A helical protein surface poses a problem of shape and solvation: a binder must fit among its side chains and make up for the water it strips from polar groups. Here the surface belongs to the transcriptional regulator TetR C-terminal Firmicutes type domain-containing protein of Secundilactobacillus paracollinoides, and the binder is a 65-residue minibinder with two helices.

Target sequence: MRCCEIINHYIDPFYDELNALPTKDPAVISEAYFTYVAHNSALFEVLIKSGAETILSQQFTQLVSQFYLTNAQTIPFEGDYARYWNSFVAAGLYNMTIDWIEDGRQAPISLMAEIARKVAG

Starting binder: MSKEERIKEILREMFALAMLYIIILIKLAENSGSDDEEKKIYESAKDFIDDKAEELAKEVEEIFS

The predicted pose of the binder on its target:
């Protein structure tokens, strides 16, 4: 089975549950994201060390932008302007994630999530 | 498949795992102090995600070895 098909088998059922959650509190989502990053920091480190930073940056930005487009409630802009907002947010979150990993994750997850919450909304 | 295309697929898998992880953490928080069998299901799903992420990290190392 192709990786894309595996992802669809695991993600499609949960995507409806994410949209049906009674709250999409950015603070909860941000904290969960950085918790995930902490559990998988070795994967990010290998990608950075291997020189795949351009691919990582492009894919991160693309995937974050797709997420925000499907969740229009958190985007302060409409139509084509939302694309630029998503690009700005994704680039910021990417840089925060990389800096945090490279400094040994010294800042607590709650601080990282608070910063991301204030930026994303 | 080229190395670049496979890395792109790996990154899509990583992001999908992140979305599942977020859902699981929210579900565990909603069920704190509740049904132990439901908590076991979500903890098992979290373990699956951790194992899959480790597999992906090994693939990246092999691609660039």
């Amino acid at each position: 089975m192709r990786c894309c098909e595996i992802i669809n088998h695991y993600i499609d059922p949960f995507y409806d549950e994410l949209n049906a959650l009674p709250t999409k509190d950015p603070a909860v989502i941000s904290e969960a994201y950085f918790t995930y990053v902490a559990h998988n920091s070795a994967l990010f480190e290998v990608l950075i060390k291997s020189g795949a930073e351009t691919i990582l940056s492009q894919q991160f930005t693309q995937l974050v932008s797709q997420f925000y487009l499907t969740n229009a409630q958190t985007i302060p802009f409409e139509g084509d302007y939302a694309r630029y907002w998503n690009s700005f947010v994704a680039a910021g979150l990417y840089n925060m994630t990389i800096d945090w990993i490279e400094d040994g994750r010294q800042a607590p997850i709650s601080l990282m999530a608070e910063i991301a919450r204030k930026v994303a909304g | 498949m080229s190395k670049e295309e496979r890395i792109k697929e790996i990154l899509r898998e990583m992001f999908a795992l992140a979305m599942l992880y977020i859902i699981i953490l929210i579900k565990l928080a909603e069920n704190s102090g509740s049904d132990d069998e439901e908590k076991k299901i979500y903890e098992s799903a979290k373990d699956f995600i951790d194992d899959k992420a480790e597999e992906l990290a090994k693939e990246v190392e092999e691609i660039f070895s």

Structures are modelled, and every effect on binding comes from calculation rather than experiment. Each mutant carries swaps in the binder and is compared with the parent sequence, the best design so far. The starting binder cannot be placed reliably on the target.

## Mutant 1

E9Y+I22W+I26Y+F64Q reduces predicted binding. Three aromatic rings enter the first helix, while the second trades a ring for a polar amide. Neither design has a dependable placement, so contacts cannot explain the loss.

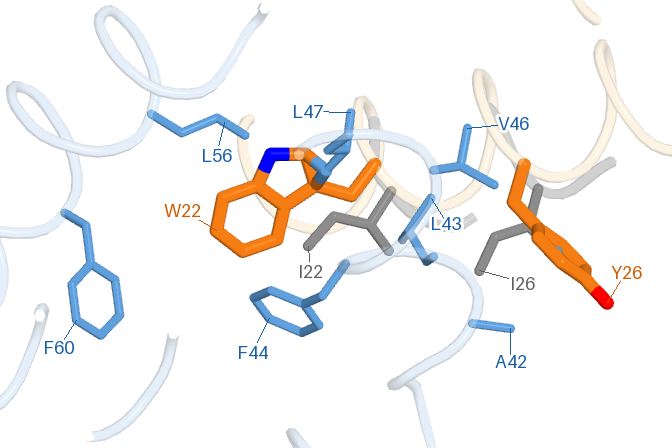
I22W and I26Y near target L43, F44 and L47, with the old binder laid onto the new pose; old side chains are gray, new ones orange and target residues blue. Here and below, any dashes link polar atoms that lie close in one sampled model; the text counts only contacts that most of the models share.

## Mutant 2

R12Y leaves predicted binding essentially unchanged. Exchanging a positive charge on the first helix for an aromatic ring does not settle how the binder sits, and the swap is dropped.

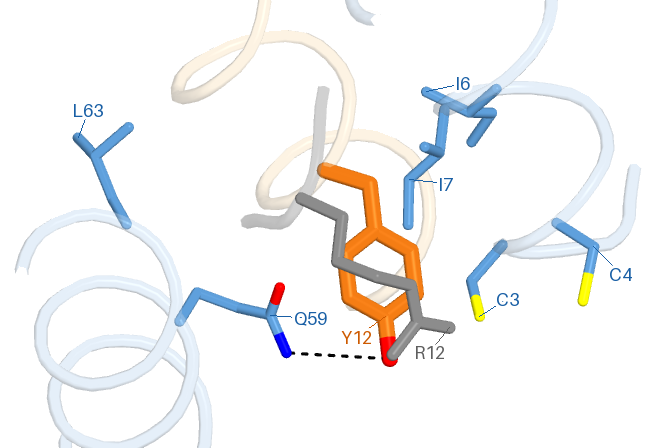
R12Y with target I6, I7, Q59 and L63.

## Mutant 3

I49W+F64H underperforms in silico. The second helix gains bulk at position 49 and polarity at 64. As in mutant 1, losing phenylalanine may matter, but the placement is too uncertain to tell.

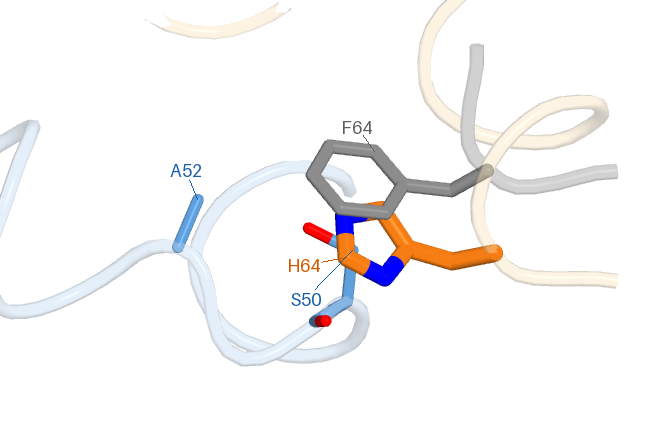
F64H with target S50 and A52.

## Mutant 4

With I49M+L56V, predicted binding is weaker. Both second-helix swaps stay nonpolar but alter branching, which could disturb the helix or its packing. There are no trustworthy contacts to check this against.

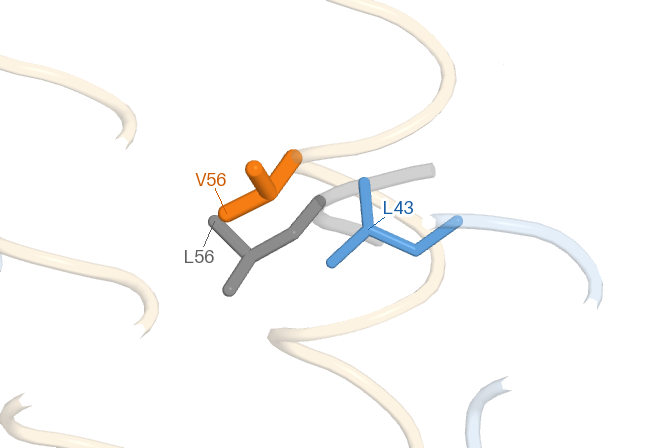
L56V with target L43.

## Mutant 5

A57V improves predicted binding and gives the new parent sequence. The binder now has a defined placement, with V57 on its second helix resting against target A42 and L43. Valine's extra methyl groups plausibly reach a nonpolar patch that alanine is too short to cover.

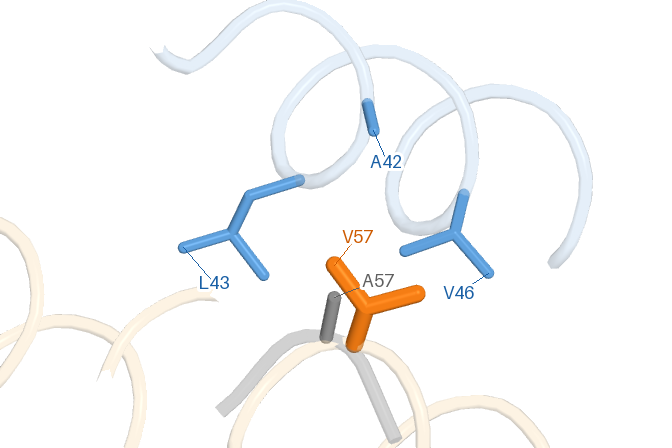
A57V with target A42, L43 and V46.

## Mutant 6

F15D makes little difference to predicted binding. On the first helix, phenylalanine lies against target L63, whereas aspartate only grazes target Q59 and L63. Binder Y21 also leaves target T35, but new contacts may compensate: binder K8 reaches target I55, and binder I22 reaches target F67. The parent sequence keeps F15.

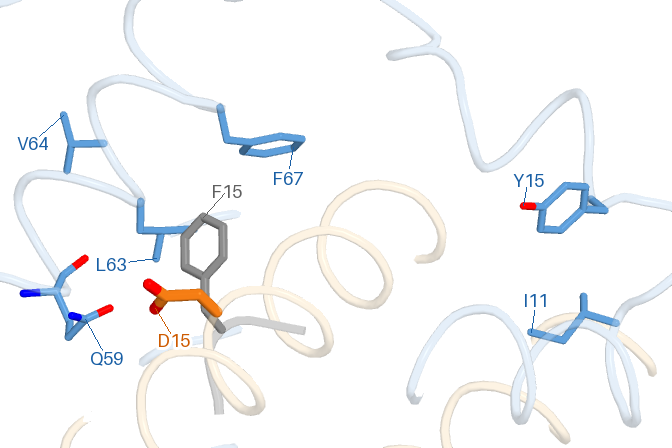
F15D with target Q59, L63 and F67.

## Mutant 7

F15H is computed to be about neutral and is not kept. Histidine preserves the contact with target L63, although binder Y21 again leaves target T35. In this arrangement, position 15 appears tolerant of polarity.

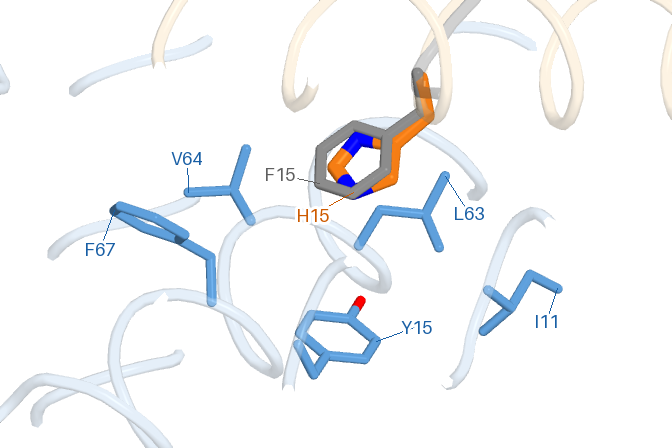
F15H with target L63, V64 and F67.

## Mutant 8

R12V+M19I+I26L+V60F is far less likely to bind, by the model, and loses its defined placement. In the parent sequence, R12 has no steady partner, but M19 meets target F14 and F67, I26 meets target L21 and V28, and V60 meets target V46 and L47. Every replacement is hydrophobic, which suggests that shape matters as well as greasiness, though no single swap can be blamed.

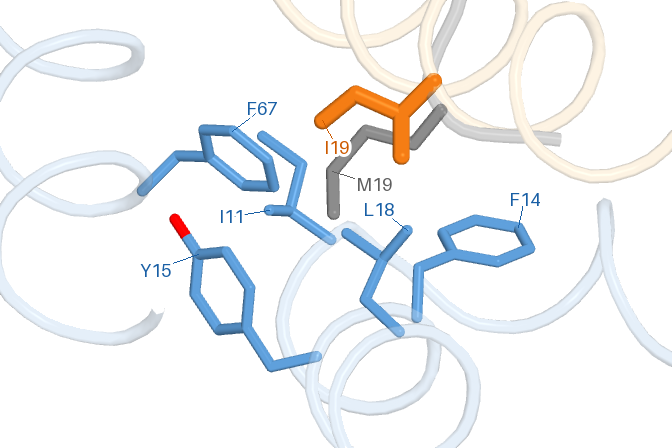
M19I with target F14, L18 and F67, the mutant laid onto the earlier pose.

## Mutant 9

E4Q+I22Q sharply reduces predicted binding. Before the swaps, binder E4 touches target I55 and binder I22 sits against target A32 and Y33; afterward, the placement is unreliable. Burying a polar amide in place of isoleucine is a likely cost, but its effect is not separated from that of E4Q.

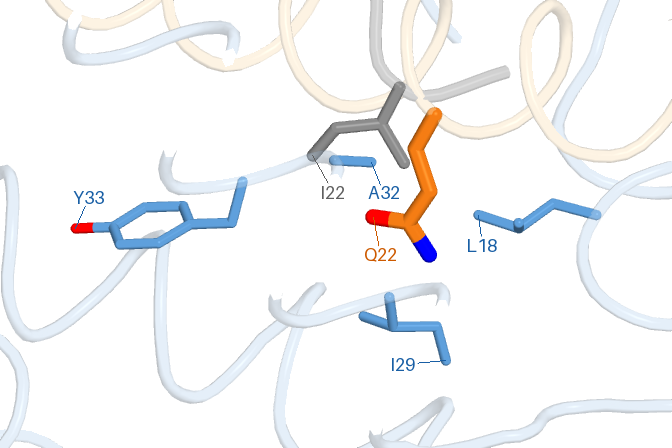
I22Q with target L18, I29, A32 and Y33.

## Mutant 10

R12L+L20V+F48K+V60Q is computed to be strongly unfavorable, and no clear arrangement survives. In the parent sequence, L20 contacts target I7, F48 brushes target C3, and V60 covers target V46 and L47. Glutamine seems poorly suited to that last, hydrocarbon patch, although the other swaps could contribute.

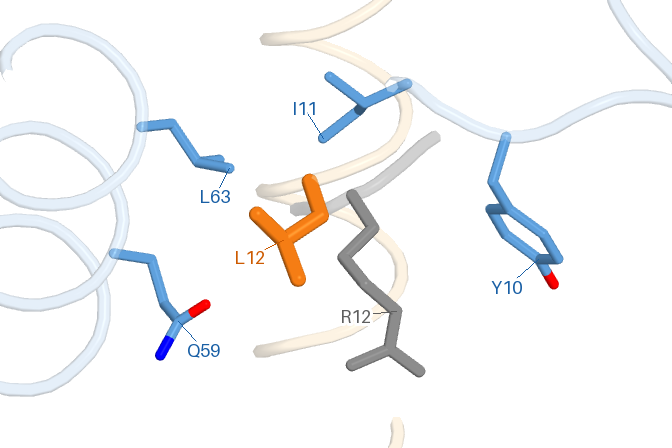
R12L with target Y10, I11, Q59 and L63, the mutant laid onto the earlier pose.

## Mutant 11

After E4D+I26L, predicted binding is about the same. The shorter acid still reaches target I55, and leucine keeps target V28 while giving up target L21. These conservative first-helix swaps are not kept, but they suggest that I26L alone does not account for mutant 8.

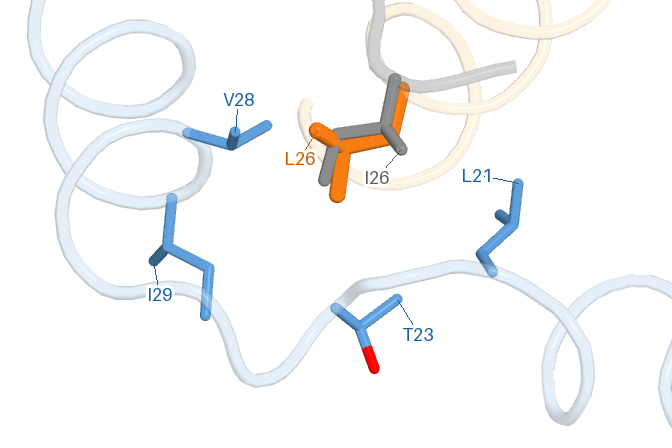
I26L with target L21, T23, V28 and I29.

## Mutant 12

L20K+F64L greatly improves predicted binding, and both swaps join the parent sequence. The binder shifts: position 20 moves from target I7 to I11, while position 64 stays against target S50. Binder Y21 trades target T35 for a hydrogen bond to target H39, and binder L11 and I23 gain target L43 and L21, respectively. Binder I7 loses target I55, and binder V60 loses target V46. The benefit may come from this broad reseating more than from either side chain's own contacts.

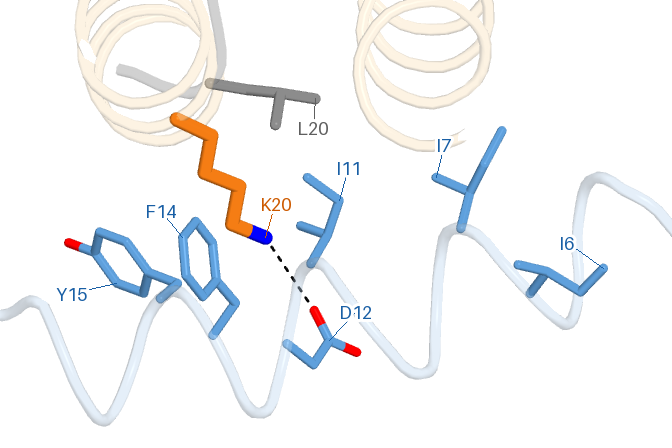
L20K with target I7, I11, D12 and F14.

## Mutant 13

K20L+A45M makes predicted binding much weaker. The binder shifts again, with position 20 moving from target I11 to Y10 and the formerly unengaged position 45, on the second helix, meeting target F14 and L18. A backbone hydrogen bond forms between binder M14 and target Y36, but the bond from binder Y21 to target H39 disappears, as does the contact of binder L11 with target L43. Lysine may help to select the previous arrangement, perhaps because its charge resists burial.

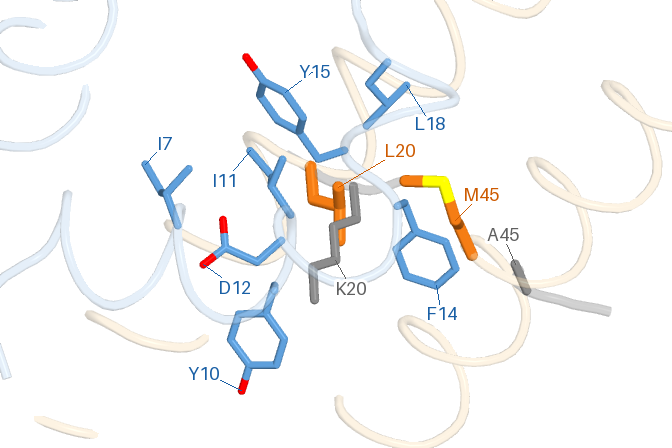
K20L and A45M with target Y10, I11, F14 and L18.

## Mutant 14

I23G+A45M outperforms the parent sequence in silico and replaces it. Binder I23 lies against target L21 and P22, which glycine only skims, and position 45 has no steady partner before or after. Elsewhere, binder F15, M19 and I26 gain target Q59, F14 and I29, respectively. Removing bulk beside the target's loop may let the first helix settle closer, though an indirect effect of M45 remains possible.

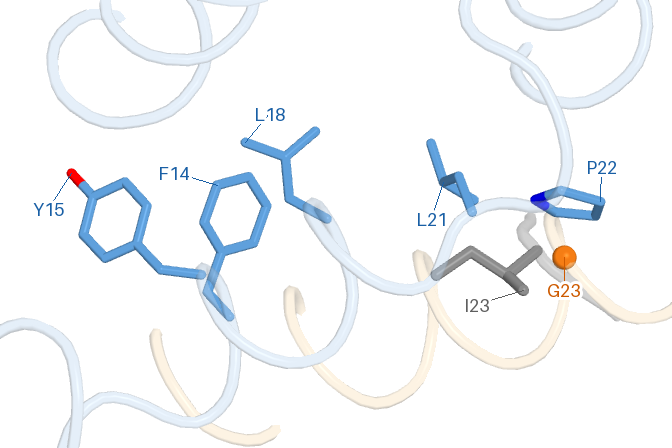
I23G with target L18, L21 and P22.

## Mutant 15

E30D+L64F has no appreciable effect on predicted binding and is set aside. The shorter acid loses a marginal contact with target P22, while phenylalanine keeps target S50 and adds A52. Since restoring this ring costs little, L20K seems the likelier source of the gain in mutant 12, although it is not tested alone.

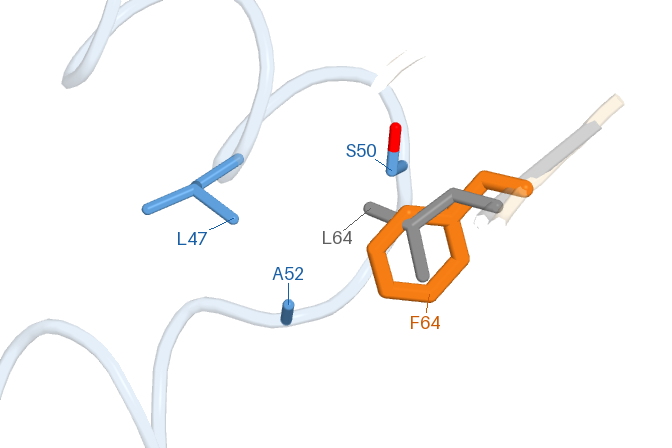
L64F with target L47, S50 and A52.

## Mutant 16

E4I+E61Y performs on a par with the parent sequence in silico, so neither swap is kept. Isoleucine meets target I55 just as glutamate does, and tyrosine makes less contact with target V46 than the glutamate it replaces. Extra hydrophobic surface near the binder's ends seems to offer little here.

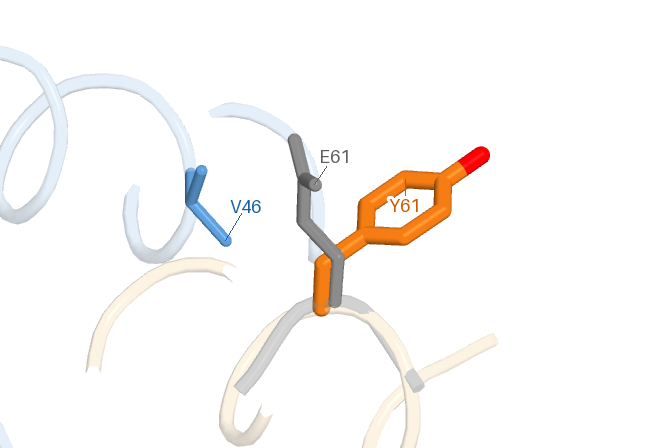
E61Y with target V46.

## Mutant 17

A53M greatly reduces predicted binding. Alanine on the second helix lies just within reach of target N40, and methionine makes only glancing contact with target Y36 and N40. Binder I7 and I22 even gain contacts, so the contacts do not explain the loss. The longer side chain may crowd a space suited to a methyl group.

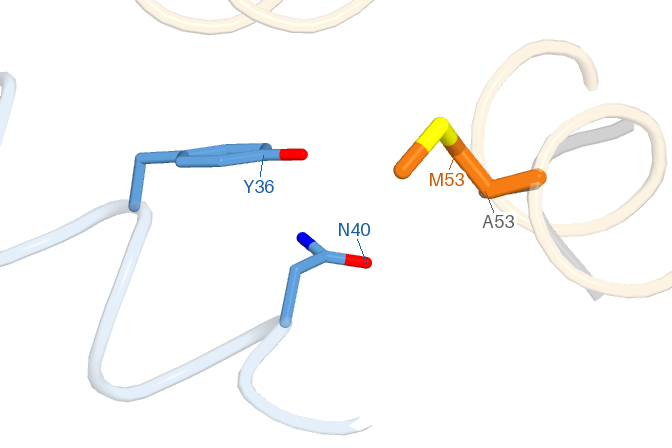
A53M with target Y36 and N40.

## Mutant 18

G33N+D50E+E54L+V60I gives stronger predicted binding and is carried forward. On the second helix, L54 reaches target L43, where glutamate had no steady partner, and I60 keeps target L47 but releases L43. Binder D50's hydrogen bond to target H39 gives way to a faint contact between E50 and target N40, while loop position 33 remains unengaged.

Binder I7, F15 and I22 gain target I55, L56 and Y36, respectively, as binder L11 loses target L43 and binder V57 loses target A42. New nonpolar contact may outweigh the lost hydrogen bond, but the credit belongs to the set.

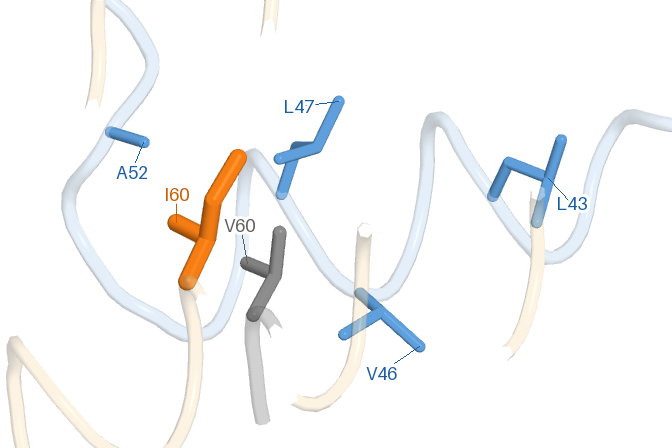
V60I with target L43, V46, L47 and A52.

## The resulting design

The best design is mutant 18, which carries L20K+I23G+G33N+A45M+D50E+E54L+A57V+V60I+F64L. Its predicted binding is far stronger than that of the starting binder, and its interface is modelled with confidence.

Final sequence: MSKEERIKEILREMFALAMKYIGILIKLAENSNSDDEEKKIYESMKDFIEDKALELVKEIEEILS

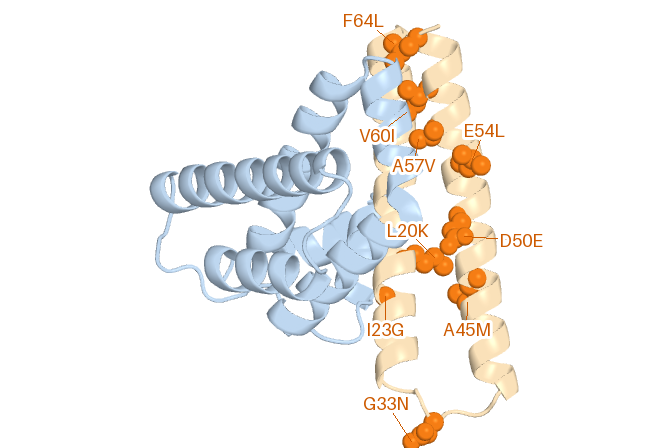
The final complex, with the target pale blue, the binder pale orange and side chains that differ from the start as orange spheres.

## What this target wants

The predictions favor a closely fitted, mostly nonpolar face, supplied largely by the first helix. Binder L11 meets target L47, I55 and L56; binder F15 meets target F14, F60 and L63; and binder M19 meets target F14, L18 and L21. Aliphatic side chains at binder 22, 25 and 26 cover the target surface from V28 to Y36. Position 15 accepts polar swaps in an earlier arrangement, so its ring may not be essential.

Polar groups appear to suit places where they find a partner. In the final model, binder Y21 hydrogen-bonds to target H39, and binder K20 forms a salt bridge with target E17.

On the second helix, the predictions favor medium aliphatic side chains at 54, 57 and 60, over target L43, V46 and L47, with the clearest evidence for valine at 57. Binder 64 appears to accept leucine or phenylalanine beside target S50 and A52. Small residues are favored at binder 53 and, less certainly, at 23.

The clearest swap to avoid is A53M. Combined swaps also argue against glutamine at binder 22 or 60 and a return to leucine at 20. Added hydrophobic bulk is not enough to improve predicted binding, and it seems to help only where the target has room for it.